# Side-chain swaps in an antibody Fv against ICEBs1 excisionase

A helical glutamate stands out in this site on ICEBs1 excisionase, a protein from Bacillota. Both chains of the starting antibody Fv meet it, right beside a hydrophobic patch of leucines and isoleucines.

Target sequence: MNAKTDDVFVRSAELQEMLGVKRTKAFLIIKQLNKELADKGYITIRGRVPRKYFYERLGIVGAKA

Starting Fv: VH: EVQLVESGGGLVKPGGSLKLSCAASGFTFSDYFMSWVRQTPEKRLEWVATISVSGSSTYYPDSVKGRFTISRDNAKNSLYLQMSSLRSEDTAMYYCAREEFDIPDFTLKFYWGQGTSVTVSS VL: EIVLTQSPALMAASPGEKVTITCSVSLSGSYGFLFWYQQKSETSPKPWIYGTSKRASGVPVRFSGSGSGTSYSLTISSMEAEDAATYYCQQKYGSQWTFGGGTKLEIK

Here is the predicted structure of the unmutated complex.
Amino acid sequence: MNAKTDDVFVRSAELQEMLGVKRTKAFLIIKQLNKELADKGYITIRGRVPRKYFYERLGIVGAKA
Amino acid sequence: EVQLVESGGGLVKPGGSLKLSCAASGFTFSDYFMSWVRQTPEKRLEWVATISVSGSSTYYPDSVKGRFTISRDNAKNSLYLQMSSLRSEDTAMYYCAREEFDIPDFTLKFYWGQGTSVTVSS
Amino acid sequence: EIVLTQSPALMAASPGEKVTITCSVSLSGSYGFLFWYQQKSETSPKPWIYGTSKRASGVPVRFSGSGSGTSYSLTISSMEAEDAATYYCQQKYGSQWTFGGGTKLEIK
């Protein structure tokens, strides 16, 4: 598997493009999602959010296999 | 209340040019990505262009790339679409749209204008 | 490229009937947001369903959206005359917007 960590995580630049928001709002959204994950006991990385969680939280479901 | 009012549509011959405008009010225009979407006489909806908050990034489908240019003037709360090398298949109602991520509902929401009509005919 | 295929293209329903309109996405594993619009003649499309299942303000509770992966639907639990309209699905993938071809729903 040669995917970069970017494929696993959504960062500010991609989130800005996907949601049509400016950078400051993108970071607020990432911070909120990471707080939710941290409250559930997961380890988080500042400035990025797991792609799967981002999609689930927005009501988007990933591909089966 | 968000208001988006398009103008500048009309009748133009194939190969011609036309510039559309969209006047925005009721929100901080410079904070939002803006888009153009069109509806053909066959009622197909088609995305035409998107522009970032500063105007530094623009995005187009292949069908209009190289012929259409989206731009914005944040001081005038205005969005533009410069169309050139127009073809009959560019005939449509053109809508300006604002994209907003709504934090309380945690979802994307789109706001559409009233539309301006473009007819490309010989 | 992502293609949204709506089915059926045209249908009619009597008052009180359950209506289901489908939207298929050509690319499995898409992470785009799915949206529905209602359009009546001579007007612009109106946002109807956001994020696959969330009703826009003022949308009657008889409308619901569902789906995942490549298969999505819009359901009217009990058809009313005012529901006659054309319905479009839409997905946003990155900066790209893609629309379905529409489903024209008529009252019998």
């Amino acid at each position: 598997m040669n995917a970069k960590t970017d494929d696993v995580f959504v960062r500010s630049a991609e989130l800005q493009e996907m949601l049509g928001v400016k950078r400051t709002k993108a970071f607020l959204i990432i911070k909120q999602l990471n707080k939710e994950l941290a409250d559930k006991g997961y380890i988080t990385i500042r400035g990025r959010v797991p792609r799967k969680y981002f999609y689930e939280r927005l009501g988007i479901v990933g591909a089966k296999a | 209340e968000v208001q988006l009012v398009e103008s500048g549509g009309g009748l133009v011959k194939p190969g011609g040019s036309l510039k559309l405008s969209c006047a925005a009010s009721g929100f901080t225009f410079s904070d939002y990505f803006m888009s153009w979407v069109r509806q053909t006489p066959e009622k197909r909806l088609e995305w035409v262009a998107t522009i970032s908050v500063s105007g530094s990034s623009t995005y187009y489908p292949d069908s209009v790339k190289g012929r259409f240019t989206i731009s914005r003037d944040n001081a005038k709360n205005s969005l533009y679409l410069q169309m050139s090398s127009l073809r009959s298949e560019d005939t449509a109602m053109y809508y300006c749209a604002r994209e907003e991520f709504d934090i309380p509902d945690f979802t994307l929401k789109f706001y559409w204008g009233q539309g301006t009509s473009v007819t490309v005919s010989s | 490229e992502i293609v949204l295929t709506q089915s059926p293209a045209l249908m009619a329903a009597s008052p009180g009937e359950k209506v289901t309109i489908t939207c298929s996405v050509s690319l499995s594993g898409s992470y785009g947001f799915l949206f529905w619009y209602q359009q009546k003649s001579e007007t612009s499309p109106k946002p109807w369903i956001y994020g696959t299942s969330k009703r826009a303000s003022g949308v009657p509770v008889r409308f619901s959206g569902s789906g995942s992966g490549t298969s999505y639907s819009l359901t009217i639990s009990s058809m009313e005359a005012e529901d006659a309209a054309t319905y479009y699905c839409q997905q946003k993938y990155g900066s790209q917007w893609t629309f379905g071809g529409g489903t024209k729903l008529e009252i019998k």

All structures and effects here come from computation, not experiment. Numbering is sequential along each chain rather than by an antibody scheme. Binder residues carry VH or VL, and all others are the target's.

The glutamate is Glu17, initially contacted by VH Phe33, VH Tyr59 and VL Ser95. CDR-H3 covers Leu19, Ile29, Leu33 and Leu58, while VH Asp31 forms a salt bridge with Lys22. Each candidate is built on the current lead and compared with it.

## VL Tyr31Ser

With VL Tyr31Ser, the interface is predicted to bind no differently. The CDR-L1 tyrosine rests against Tyr55, whereas serine only grazes Ile60 and Val61. That ring contact seems dispensable at this stage, and the starting design remains the lead.

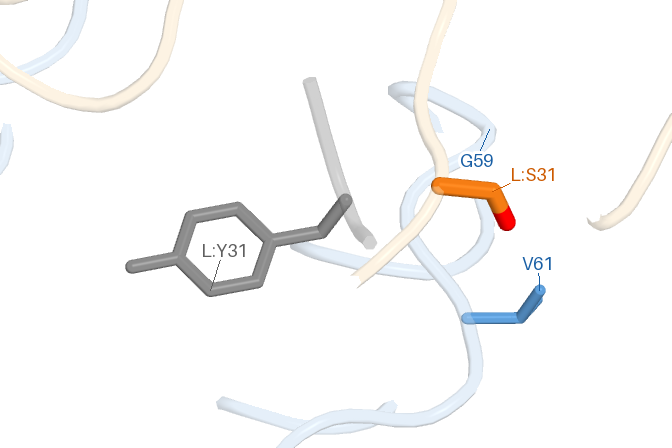
VL Tyr31Ser near Gly59 and Val61, with the old binder overlaid on the new pose, the old side chain gray, the new one orange and target residues blue. Each close-up shows one of several predicted models, with close polar atoms joined by dashes; a bond that most other predictions lack is treated as absent in the text.

## VL Ser28Gly

The predicted effect of VL Ser28Gly is stronger binding. This CDR-L1 serine only brushes Ala63, and glycine makes no lasting contact. However, VL Gly69 in the framework gains a backbone hydrogen bond with Val61, so the benefit may come indirectly from a shift in fit. This becomes the current lead.

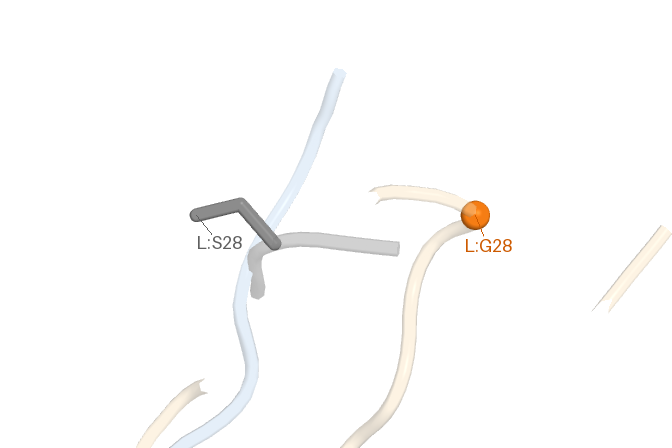
VL Ser28Gly, with the old binder overlaid on the new pose and no target residue close enough to draw.

## VH Phe106Met and VL Gly94Tyr

With VH Phe106Met and VL Gly94Tyr in place, predicted binding rises sharply. In CDR-H3, methionine keeps the phenylalanine's contacts with Leu33 and Arg57 but gives up Ile29 and Leu58.

In CDR-L3, the glycine hardly reaches the target, while tyrosine lies against Glu14, Glu17 and Met18 and hydrogen-bonds to Glu14. VL Ser95 also gains a backbone hydrogen bond to Glu17. The tyrosine looks the likelier contributor, though this candidate cannot separate the swaps. Both are carried forward.

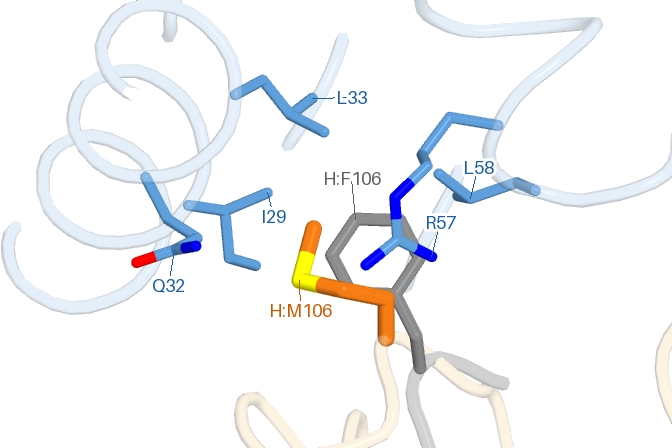
VH Phe106Met among Ile29, Gln32, Leu33, Arg57 and Leu58.

## VL Gly29Arg and VL Tyr94Lys

The modelled grip of the VL Gly29Arg, VL Tyr94Lys variant loosens greatly. Arginine adds only glancing contact with Ala63 and Ala65. Lysine might seem a natural partner for the glutamates, yet it merely packs against Glu17, losing Glu14 and Met18. Positive charge may be a poor substitute for the ring, although the arginine could share the blame. Neither is kept.

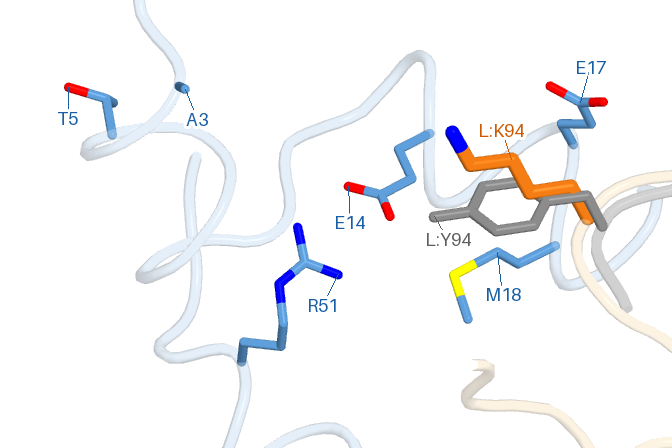
VL Tyr94Lys near Glu14, Glu17, Met18 and Arg51.

## VH Ile103Thr, VL Tyr31Leu and VL Tyr94Phe

In the variant with VH Ile103Thr, VL Tyr31Leu and VL Tyr94Phe, the computed interaction is weakened. The smaller, more polar threonine holds Ile29 but loses Lys25. Leucine keeps Tyr55 and Gly62, trading Ile60 for Val61 and Lys64. Phenylalanine preserves the ring packing and reaches Lys4, but has no hydroxyl to bond with Glu14. That missing bond is one plausible cost among several, and the lead stands.

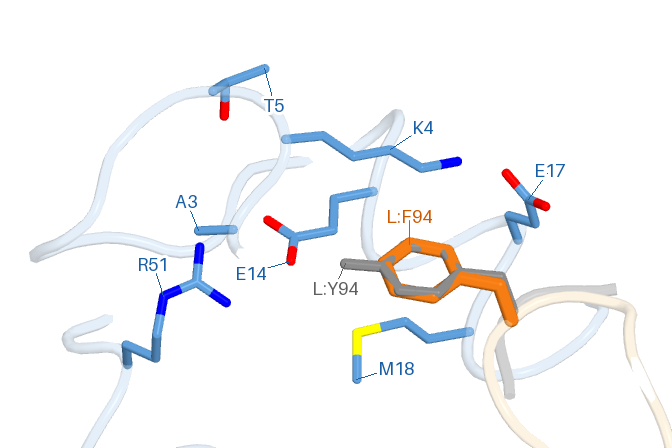
VL Tyr94Phe beside Lys4, Glu14, Glu17 and Met18.

## VH Leu108Tyr and VL Gly32Met

Combining VH Leu108Tyr and VL Gly32Met gives a variant expected to bind far less strongly than the current lead. Tyrosine retains the leucine's packing on Leu19 and adds a hydrogen bond to its backbone. Methionine just skims Gly59, where glycine skimmed Ile60. Elsewhere, VH Phe33 loses Val21, VL Ser68 loses Val61 and VL Tyr94 packs less well at Glu14. The added bulk may disturb the wider fit, and both swaps are dropped.

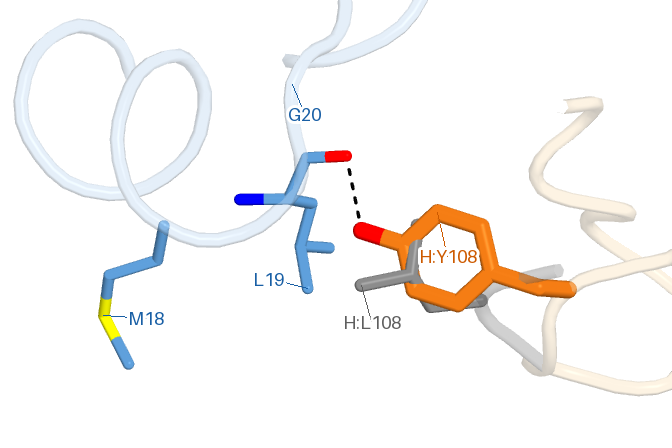
VH Leu108Tyr next to Met18, Leu19 and Gly20.

## VH Asp105Trp, VH Leu108Arg and VL Ser95Arg

For VH Asp105Trp, VH Leu108Arg and VL Ser95Arg together, the interface is predicted to bind much worse. No reliable pose emerges, so the new contacts are unknown. The aspartate sits only loosely by Arg57, but the leucine covers Leu19 and the serine hydrogen-bonds to Glu17. Long, charged arginines could plausibly disrupt either spot. The lead is unchanged.

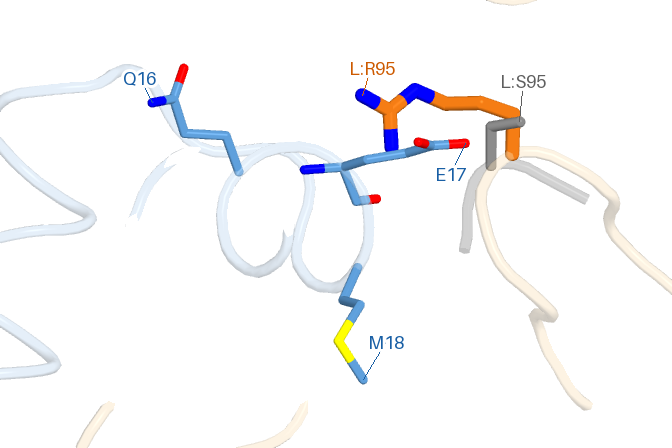
VL Ser95Arg near Gln16, Glu17 and Met18, with the variant overlaid on the earlier design's pose.

## VL Tyr93Gln

VL Tyr93Gln is expected to make binding weaker. Neither side chain at this CDR-L3 position holds a steady contact, and VL Tyr72 and VL Lys92 actually gain some. The contacts don't explain the loss, though the ring might support the loop. Tyrosine stays.

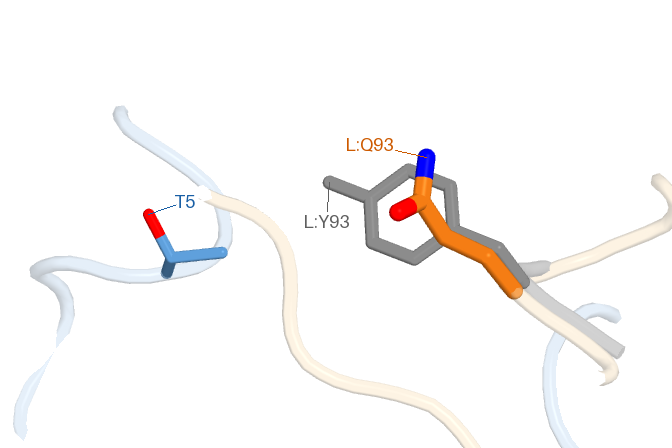
VL Tyr93Gln near Thr5.

## VH Asp31Pro and VL Tyr31Ile

With VH Asp31Pro and VL Tyr31Ile in place, predicted binding falls steeply. Proline in CDR-H1 still touches Lys22 but cannot form the salt bridge. Isoleucine contacts Val61 and Gly62, leaving Tyr55 and Ile60, and VL Ser95 loses part of its hold on Glu17. Since serine was tolerated at VL 31 earlier, the lost charge pair is a reasonable but unproven suspect. Neither swap is kept.

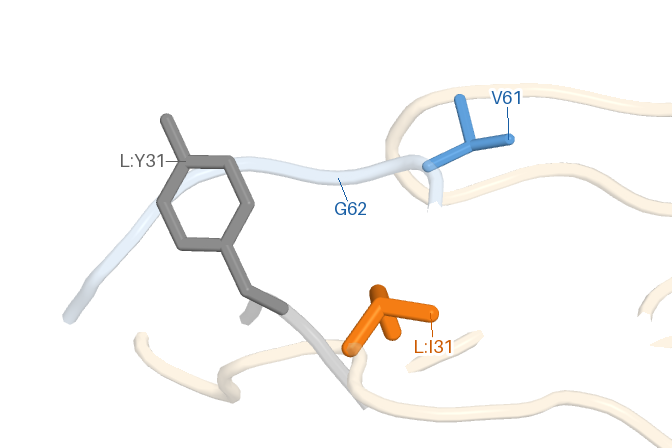
VL Tyr31Ile near Val61 and Gly62, with the old binder overlaid on the new pose.

## VL Gln96Leu

The modelled grip of the VL Gln96Leu variant neither tightens nor loosens. Neither residue engages the target from this CDR-L3 position, so the extra hydrophobicity apparently finds no partner. Glutamine is retained.

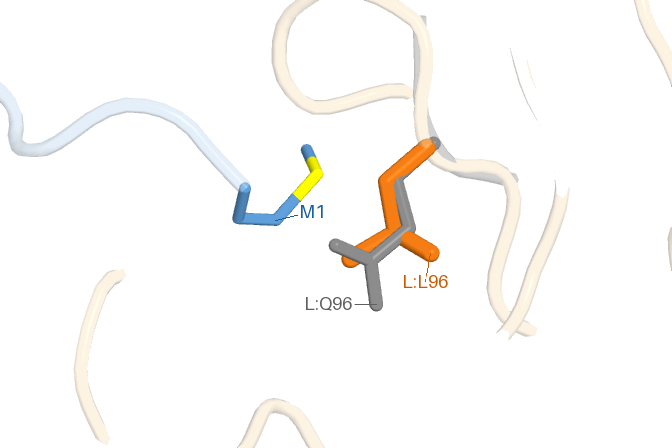
VL Gln96Leu near Met1.

## VH Tyr59Gly and VH Leu108Pro

In the VH Tyr59Gly, VH Leu108Pro variant, the computed interaction is greatly weakened. Glycine removes the CDR-H2 ring from Glu17, and proline no longer reaches Leu19. VL Ser95 also lets go of Glu17. New CDR-H3 packing on Val21 and Leu58 apparently cannot make up for uncovering the centre of the site, so the lead stands.

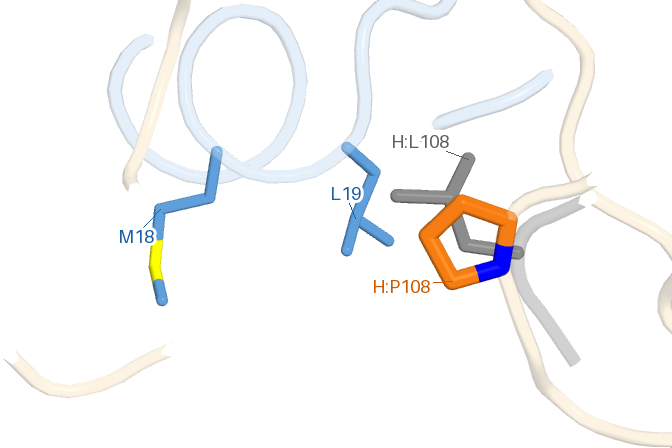
VH Leu108Pro beside Met18 and Leu19.

## VH Tyr32His, VL Gly28Ser and VL Phe33Ile

The candidate with VH Tyr32His, VL Gly28Ser and VL Phe33Ile is expected to bind more strongly than the current lead. The first two positions have no stable target contact before or after, and the serine restores the starting residue. Isoleucine in CDR-L1 keeps Ile60 but gives up the phenylalanine's Leu19 and Leu58, while VL Tyr72 replaces VL Ser68 against Val61. These contacts offer no clear reason for the gain. All three swaps enter the new lead.

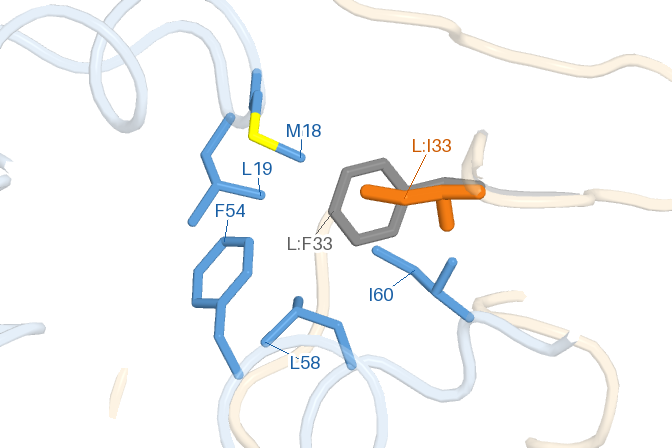
VL Phe33Ile near Leu19, Leu58 and Ile60.

## VH Phe33Tyr

For the VH Phe33Tyr variant, predicted binding is no different. Tyrosine keeps the CDR-H1 ring on Gly20 and Val21, adding contact with Glu17 and a backbone hydrogen bond with Gly20. Either ring seems to serve, and phenylalanine stays.

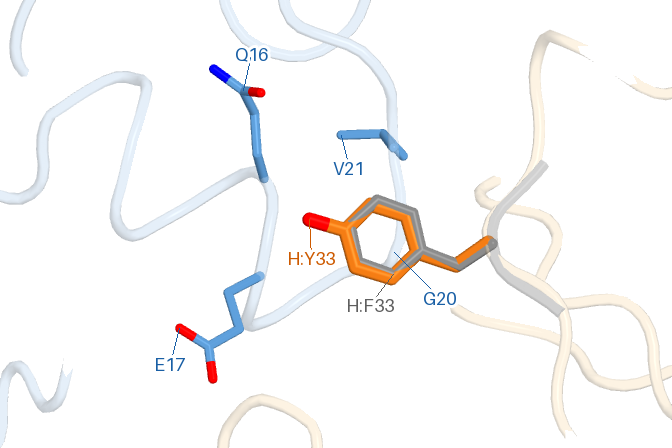
VH Phe33Tyr beside Gln16, Glu17, Gly20 and Val21.

## VL Tyr94Gly

The predicted effect of VL Tyr94Gly is much weaker binding. Packing against Lys4, Glu14, Glu17 and Met18 shrinks to a faint touch on the last two, and the Glu14 hydrogen bond disappears. This lone swap isolates the tyrosine's value and supports its role in the earlier large gain. The lead keeps it.

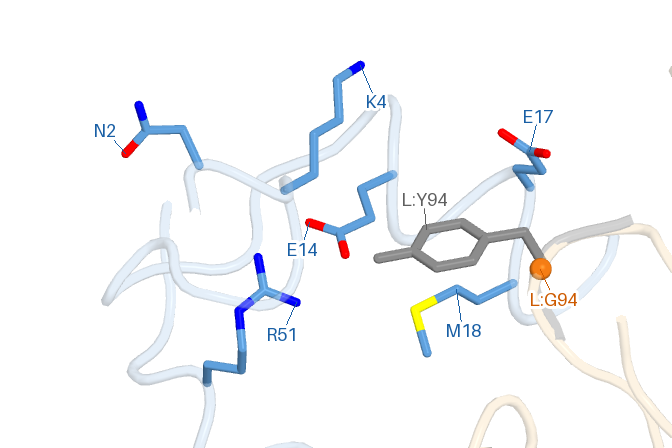
VL Tyr94Gly near Lys4, Glu14, Glu17 and Met18.

## VH Phe33His, VH Phe101Trp and VL Gly51Ser

With VH Phe33His, VH Phe101Trp and VL Gly51Ser in place, computed binding drops heavily. The new side chains hydrogen-bond to the backbones of Gly20, Leu19 and Leu58 respectively, the CDR-L2 serine reaching what glycine only brushed. But histidine loses Val21, and the larger tryptophan picks it up while leaving Ile29. VH Leu108 also loses Leu19, and VL Tyr94 its bond to Glu14. New hydrogen bonds seem not to repay the disturbed fit, and none of these swaps is kept.

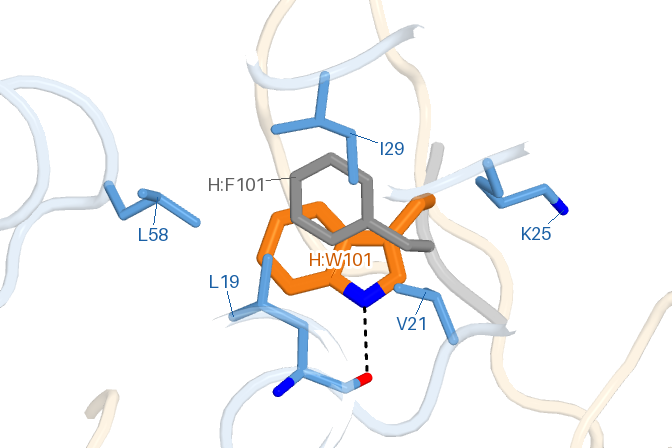
VH Phe101Trp among Leu19, Val21, Lys25, Ile29 and Leu58.

## VH Val53Ser, VH Met106Phe and VL Tyr94Gly

The modelled grip loosens with VH Val53Ser, VH Met106Phe and VL Tyr94Gly. Serine in CDR-H2 still contacts Lys22, phenylalanine trades Gln32 for Leu58, and glycine again leaves Glu14 uncovered. The drop is smaller than for VL Tyr94Gly alone, so the other swaps may partly compensate, and methionine has no demonstrated edge at VH 106. The lead stands.

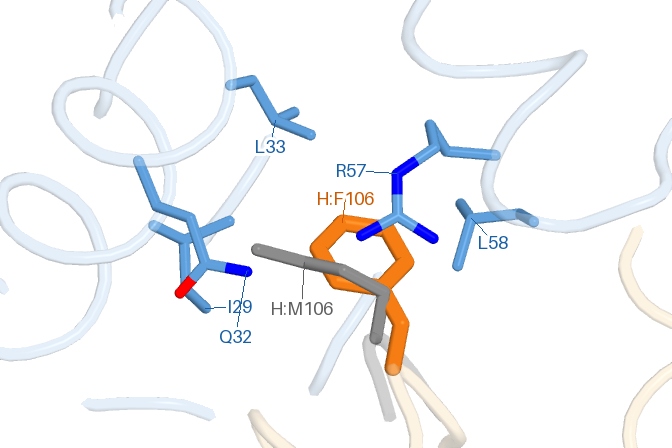
VH Met106Phe among Ile29, Gln32, Leu33, Arg57 and Leu58.

## What this target wants

The best design overall carries VH Tyr32His, VH Phe106Met, VL Phe33Ile and VL Gly94Tyr. It has a confidently modelled interface and is predicted to bind far better than the start.

Final Fv: VH: EVQLVESGGGLVKPGGSLKLSCAASGFTFSDHFMSWVRQTPEKRLEWVATISVSGSSTYYPDSVKGRFTISRDNAKNSLYLQMSSLRSEDTAMYYCAREEFDIPDMTLKFYWGQGTSVTVSS VL: EIVLTQSPALMAASPGEKVTITCSVSLSGSYGILFWYQQKSETSPKPWIYGTSKRASGVPVRFSGSGSGTSYSLTISSMEAEDAATYYCQQKYYSQWTFGGGTKLEIK

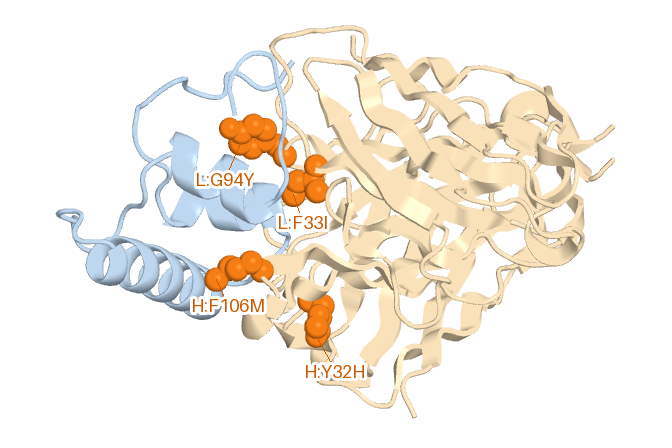
The final complex, with the target pale blue, the binder pale orange and side chains that differ from the start as orange spheres.

Most clearly, the predictions favor tyrosine at VL 94, with its ring over Glu17 and Met18 and a hydrogen bond to Glu14. On evidence from combined swaps, they also favor keeping a small polar VL Ser95 and an aromatic VH Tyr59 at Glu17, and an acidic VH Asp31 opposite Lys22.

The patch from Leu19 to Leu58 appears to want hydrophobic side chains: VH Phe101, VH Ile103, VH Leu108, and methionine or perhaps phenylalanine at VH 106. Phenylalanine or tyrosine suits VH 33, and the best design places VL Ile33 against Ile60.

The predictions argue against removing the ring at VL 94, or trading VL Tyr93 for glutamine despite its lack of steady contact. More tentatively, avoid bulk, charge or proline at VH 108, and don't assume that lysine or arginine will help just because a glutamate is nearby.